Scientist: How does a helical minibinder get a grip on strands and a loop where charged side chains, which like to stay in water, lie among small hydrophobic ones? That is the problem posed by this site on a lipoyl-binding domain-containing protein from Lactobacillaceae.

The target sequence is: MENENKYFWTKKDGDNVRLGLSKDAQDELGNVTYIDLPKAGSKLVAGDTFASIEAEKAVSDMPSPVSGTVVEVNPALKESPDALNGDWDEAWLLTLSESK

The starting binder is: SLPSEAELARLAKELLSLEDLLEFFEYSRGPALEEDRRQYLEARAKIHQIKARGAERGMTEEDKREFLRYAATLKRLIRRMRERQ

The two are predicted to dock like this:
Amino acid sequence: MENENKYFWTKKDGDNVRLGLSKDAQDELGNVTYIDLPKAGSKLVAGDTFASIEAEKAVSDMPSPVSGTVVEVNPALKESPDALNGDWDEAWLLTLSESK
Amino acid sequence: SLPSEAELARLAKELLSLEDLLEFFEYSRGPALEEDRRQYLEARAKIHQIKARGAERGMTEEDKREFLRYAATLKRLIRRMRERQ
Repeated sequence: MENENKYFWTKKDGDNVRLGLSKDAQDELGNVTYIDLPKAGSKLVAGDTFASIEAEKAVSDMPSPVSGTVVEVNPALKESPDALNGDWDEAWLLTLSESK
Repeated sequence: SLPSEAELARLAKELLSLEDLLEFFEYSRGPALEEDRRQYLEARAKIHQIKARGAERGMTEEDKREFLRYAATLKRLIRRMRERQ
């Protein structure tokens, strides 16, 4: 993708960065039925696949827009992707500590 | 009798293959098969959820029966797809 962040938003969360699904991503994916996310402690590298999403309009591997270590995965997603189908600004995936 | 959790885990690995997902999604792309696509994705999601519950706290007998119902749905939909090739 030429616009590497159109599917994600990032937001400062104390000393960390919170990563979430943008409204554009919600519109293109439709209703999300399953997401596979890395666990806390995982290291993400910008550009590398970090997640897989199954949704009514699309199935996609998701490259990470940032590098960092996962501090927290949204606990609302533990057994259900429903939080990703509501308001986009609450559709967060994980929080990362960015190391330089 | 109901299969063991280990036997169900092996069945899930077979049924939840990425190759089947991509093939079924392409097969069901048009509006005529929208309901089949919805049922397929739902059954996959339910099996993933039951596996996650089972890994954390063990599968109950009801979990195993629910698993088998959705597994049957996946097998039926894949069979139908292959018959229409």

Colleague: Every structure and binding effect here is computed, and none is measured. Each trial makes one swap in the template, meaning the best design so far, and is compared with it.

Scientist: What does H48Q do, in the binder's third helix?

Colleague: It underperforms in silico by a wide margin. Binder H48 rests against Y34 on a target strand, whereas the glutamine variant cannot be placed reliably on the target. Glutamine keeps some hydrogen-bonding ability but has no ring, which suggests that ring-to-ring contact matters.

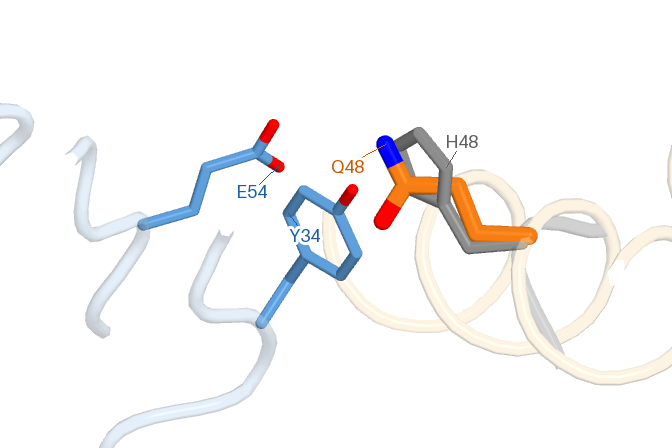
H48Q laid onto the template's pose, with the old side chain gray, the new one orange, and target Y34 and E54 blue. Here and below, any dashes link polar atoms that lie close in one sampled model; the text counts only contacts that most of the models share.

Scientist: And F25V, in the second helix?

Colleague: The predicted effect is strongly negative. Binder F25 lies across target E56, K57, A58 and V59, where the loop runs into a strand. With valine, no dependable binding arrangement emerges. A short, branched side chain probably cannot cover that stretch.

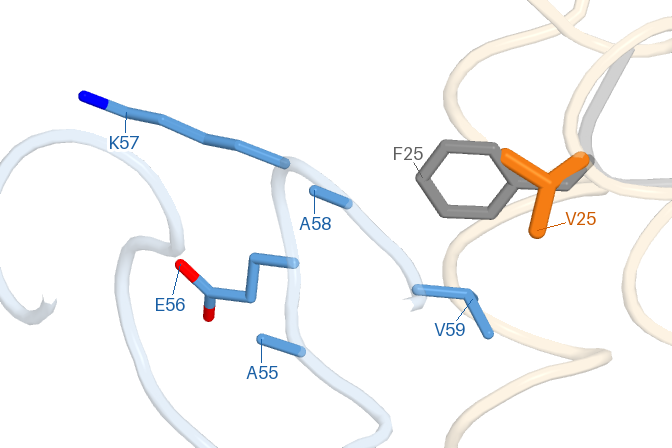
F25V beside target A55, E56, K57, A58 and V59.

Scientist: How does H48R fare?

Colleague: It underperforms heavily in silico. The template's histidine meets target Y34, but with arginine the binder's position is uncertain. Arginine can stack on aromatic rings in principle, so this spot may prefer histidine's compact shape.

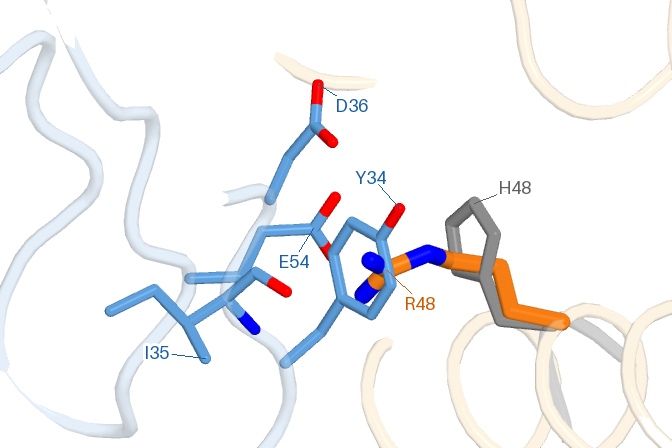
H48R laid onto the template's pose, near target Y34, I35, D36 and E54.

Scientist: What about F25Y?

Colleague: The predicted effect is negative, though less so than for valine. Tyrosine keeps the ring that covers target E56 through V59 and adds a hydroxyl, which may be awkward to bury. The modelled complex is too uncertain to show where that group goes.

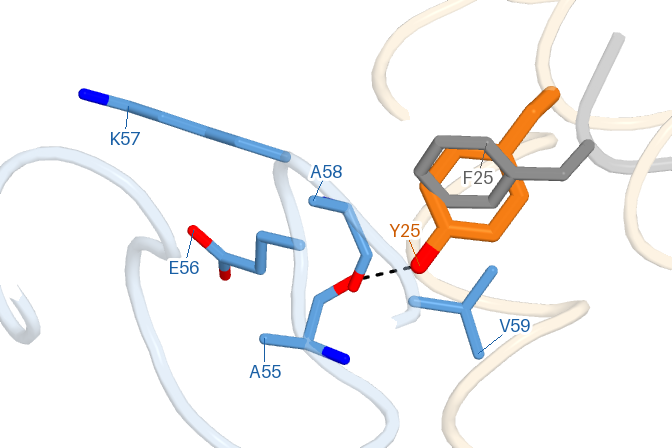
F25Y with the target stretch from A55 to V59.

Scientist: What happens with R53N, in the third helix?

Colleague: It is about level with the template in silico. Neither arginine nor asparagine keeps a consistent contact with the target, so the positive charge seems dispensable. The swap is not kept.

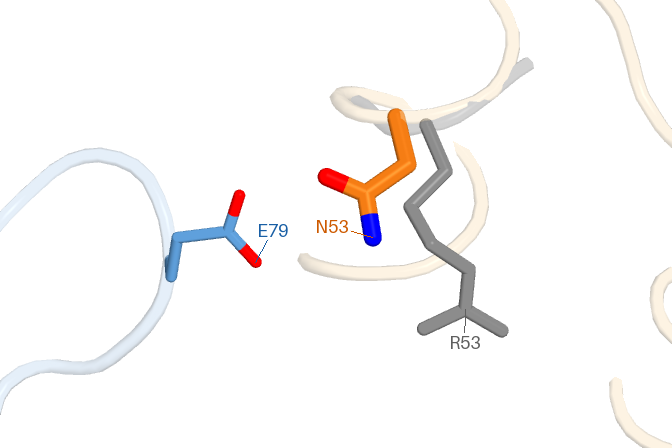
R53N with target E79.

Scientist: And E56N, further along that binder helix?

Colleague: The predicted effect is roughly neutral. Binder E56 forms a salt bridge with target K78, while asparagine rests against K78 and hydrogen-bonds to target E79. Binder A52 also gains contact with E79, and binder L41 loses the target's own E56. These changes may cancel, and the template stays.

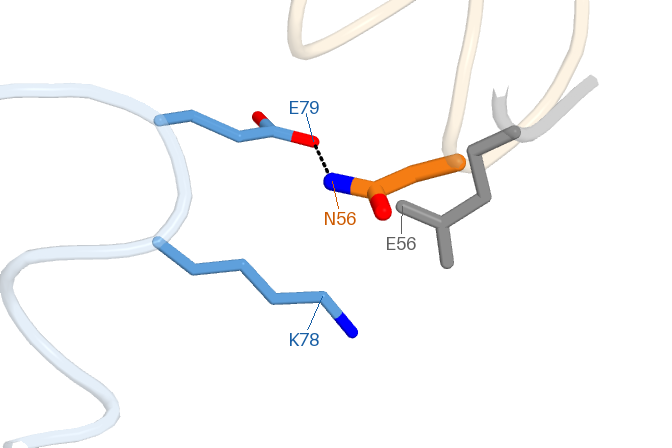
Binder swap E56N beside target K78 and E79.

Scientist: What comes of L21F, in the second helix?

Colleague: It underperforms in silico. Binder L21 fits against target E54 and V59, and the phenylalanine variant has no trustworthy placement. Both side chains are hydrophobic, so the larger, stiffer ring may simply be the wrong shape.

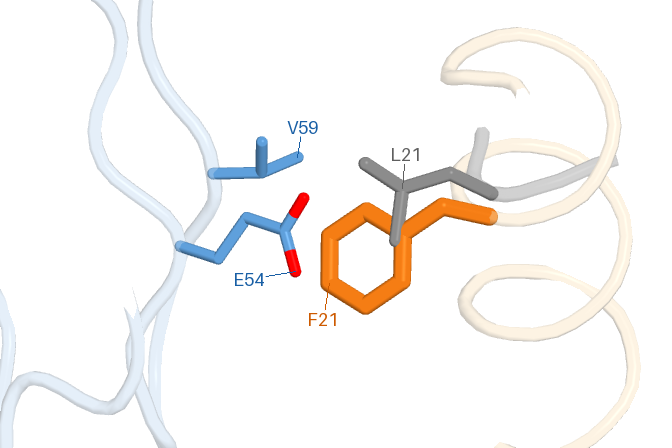
L21F next to target E54 and V59.

Scientist: How about I47V, in the third helix?

Colleague: The prediction is essentially unchanged. Neither side chain engages the target steadily, which is probably why trimming one carbon matters so little. The template keeps isoleucine.

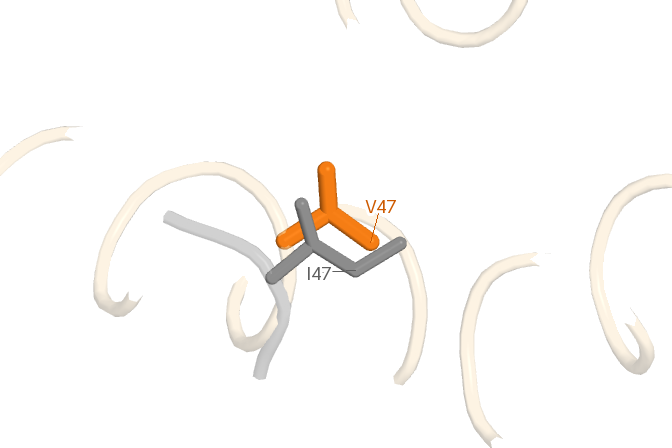
I47V, with no target residue near enough to draw.

Scientist: What does L41Y do, on the same helix?

Colleague: Its predicted effect is sharply negative. Binder L41 sits against target T33 and E56, and with tyrosine the model cannot settle on a complex. Crowding by the larger ring is a plausible cause.

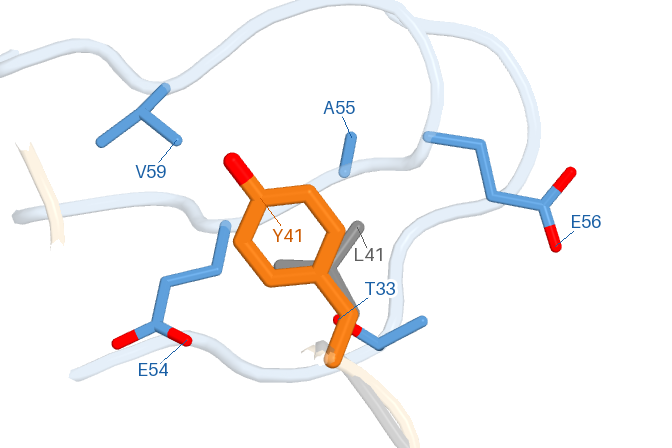
L41Y laid onto the template's pose, with target T33, E54, A55, E56 and V59.

Scientist: And R53H?

Colleague: It greatly underperforms in silico. Binder R53 has no stable partner on the target, yet histidine leaves the docking unreliable. Asparagine is tolerated here, so lost charge alone is an unlikely cause, and the contacts do not explain the result.

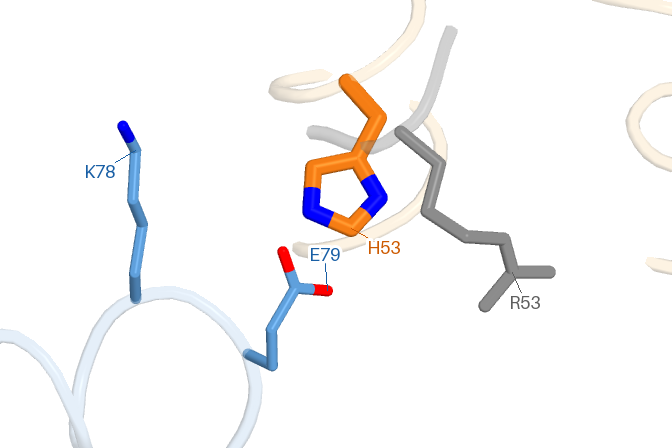
R53H with target K78 and E79.

Scientist: What about L18F, in the second helix?

Colleague: It outperforms the starting design in silico and becomes the template. Binder L18 has no lasting target contact, while phenylalanine just grazes D61 on a target strand. Binder L41 meanwhile loses target E56. Extra reach may help, but so light a touch hardly accounts for the gain.

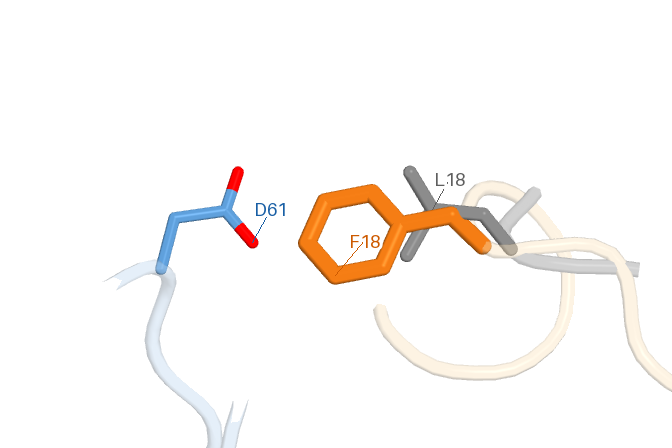
L18F near target D61.

Scientist: How does F18R compare with that?

Colleague: The predicted effect is strongly positive, and arginine is carried forward in the template. The ring's glancing contact with target D61 gives way to a salt bridge, and binder L22 now nestles against target V59. A long, positively charged side chain likely suits the aspartate's carboxylate much better than a nonpolar ring does.

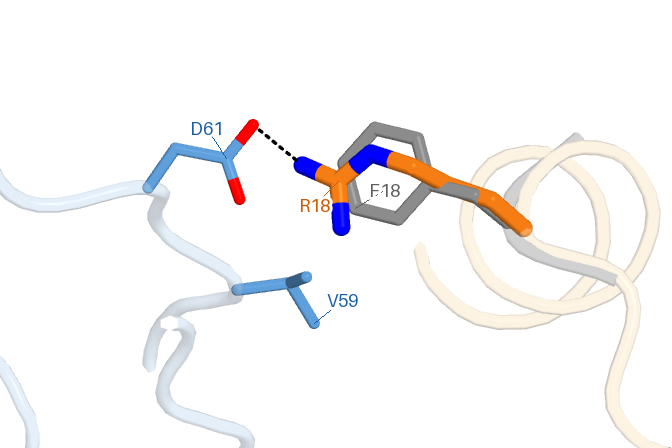
F18R with target V59 and D61.

Scientist: What does L21N do to this template?

Colleague: The variant underperforms markedly in silico. Where leucine lies against target E54 and V59, asparagine hydrogen-bonds to E54 and still meets V59. Binder H48 also gains a hydrogen bond to E54, but binder R37 loses its bond to the backbone of target E56. The new polar contacts apparently cannot replace that bond and leucine's hydrophobic bulk.

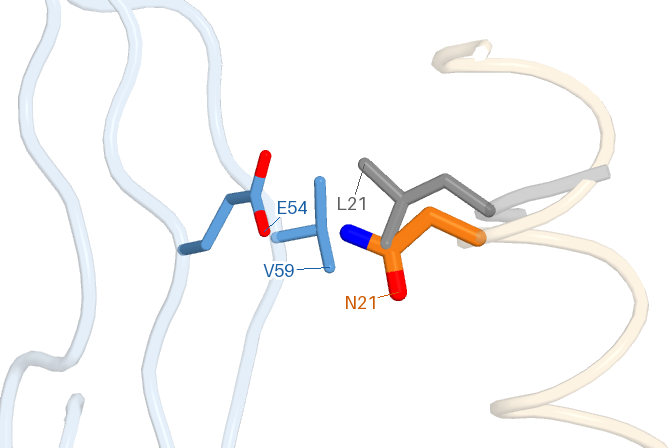
L21N beside target E54 and V59.

Scientist: And R44N, in the third helix?

Colleague: There is a large negative predicted effect. Binder R44 makes a salt bridge with target E54, which the shorter, neutral asparagine scarcely reaches. The bond from binder R37 to the target E56 backbone also disappears. Both length and charge probably count, though this swap cannot separate them.

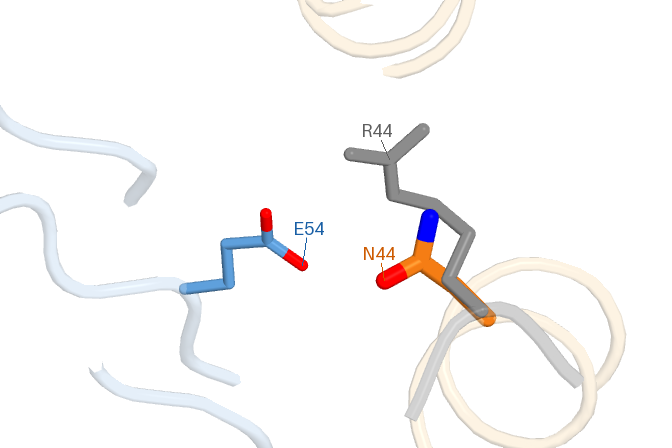
R44N with target E54.

Scientist: How does F25L turn out?

Colleague: In silico it underperforms by a long way. Phenylalanine spans target E56 through V59, while leucine holds only V59. New links from binder H48 to target E54 and from binder R57 to target E79 do not compensate. As with valine, hydrophobicity seems insufficient without the broad face of a ring.

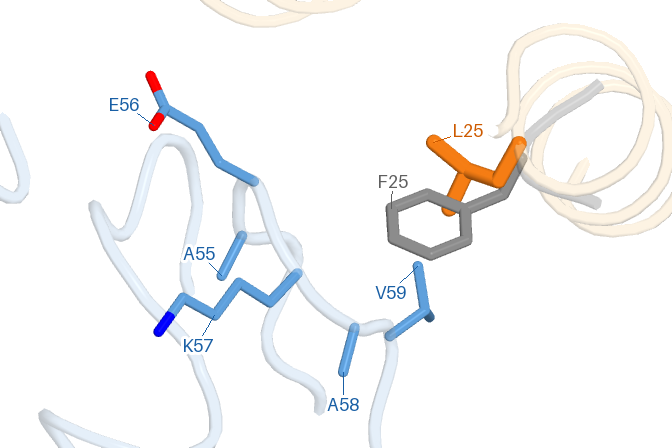
F25L alongside target residues A55 through V59.

Scientist: What does L41Y give now that the binder carries R18?

Colleague: The predicted effect is again strongly negative. Leucine's packing against target T33 becomes a faint brush with T33, A55 and V59. Binder F25 and R37 both lose their contacts with target E56, although binder H48 gains target E54, and binder A52 and R57 gain target E79. The bulky ring may be shifting the binder off the target loop.

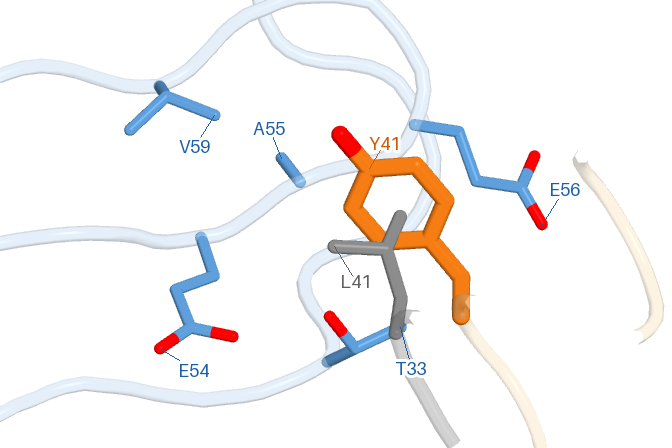
L41Y among target T33, E54, A55, E56 and V59.

Scientist: And F25Y on this template?

Colleague: It underperforms in silico here too. Tyrosine hydrogen-bonds to the backbone of target E56, K57 and A58, and binder R57 gains a salt bridge with target E79. However, the ring's packing shrinks from the whole E56 to V59 stretch to just A58 and V59. Polar groups must shed water to pair up, so the new bonds may not repay the lost packing.

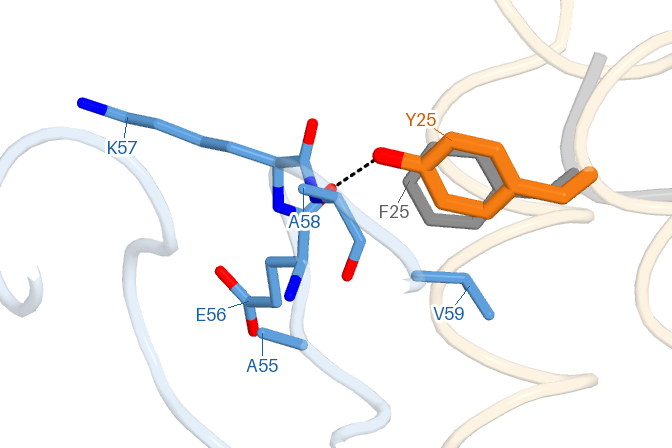
F25Y near target A55, E56, K57, A58 and V59.

Scientist: What is the result of L41R?

Colleague: The predicted effect is negative, and large. Arginine leans on target E56 instead of T33, without forming a salt bridge. Binder A45 also loses target T33, and binder R37 loses its backbone bond to target E56. Together with tyrosine, this points to a need for a modest hydrophobic side chain here.

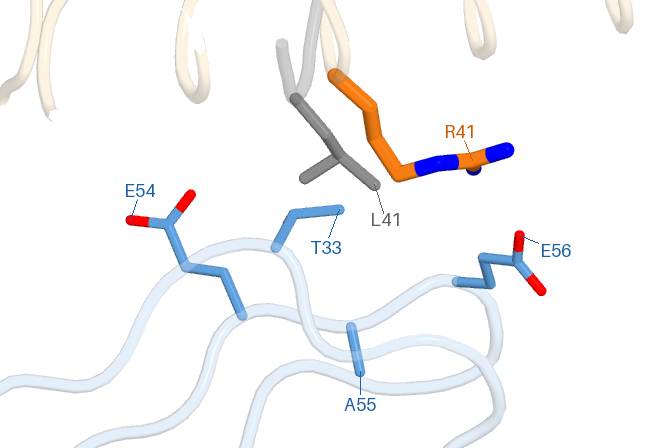
L41R with target T33, E54, A55 and E56.

Scientist: How about R18M?

Colleague: It underperforms severely in silico. The salt bridge to target D61 is gone, methionine only skims target S52, and binder L22 loses target V59. Methionine is long and flexible but uncharged, which suggests that arginine contributes more than reach.

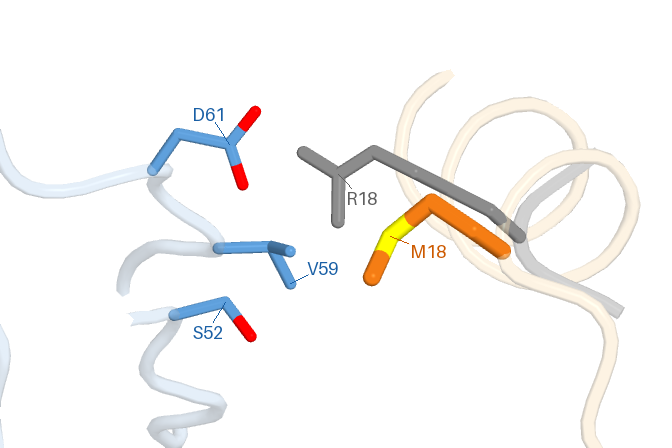
R18M near target S52, V59 and D61.

Scientist: Which design comes out best overall?

Colleague: The template produced by L18F and then F18R: SLPSEAELARLAKELLSREDLLEFFEYSRGPALEEDRRQYLEARAKIHQIKARGAERGMTEEDKREFLRYAATLKRLIRRMRERQ

Its only net change is L18R. It far outperforms the starting design in silico, and its interface is predicted with confidence.

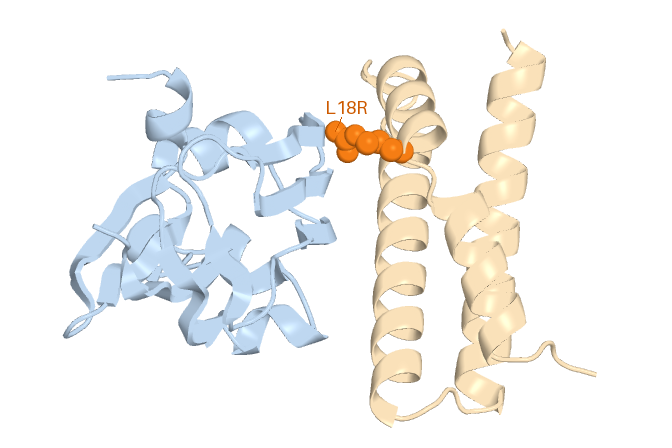
The whole final complex, with the target pale blue, the binder pale orange and the L18R side chain as orange spheres.

Scientist: So what does this target want from a binder?

Colleague: The predictions favor close-fitting hydrophobic side chains alongside arginines that reach the acidic residues on the target's strands. Binder R18 pairs with target D61, and binder R44 with target E54. Binder position 25 does best with phenylalanine spread over target E56 through V59. Leucine is preferred at binder position 21, against target E54 and V59, and at 41, against target T33. Binder position 48 favors histidine against target Y34.

The model also has binder L22 on target V59, binder A45 on target T33, and binder R37 and Q49 hydrogen-bonding to the target backbone at E56 and E79 respectively, though no swap tests these directly.

The predictions argue against removing the ring or adding a hydroxyl at binder position 25, putting bulky or polar residues at 21 or 41, replacing H48 with glutamine or arginine, and neutralizing R18 or R44. Histidine at 53 is also disfavored, for unclear reasons. Extra hydrogen bonds are not expected to help when they come at the cost of the central packing.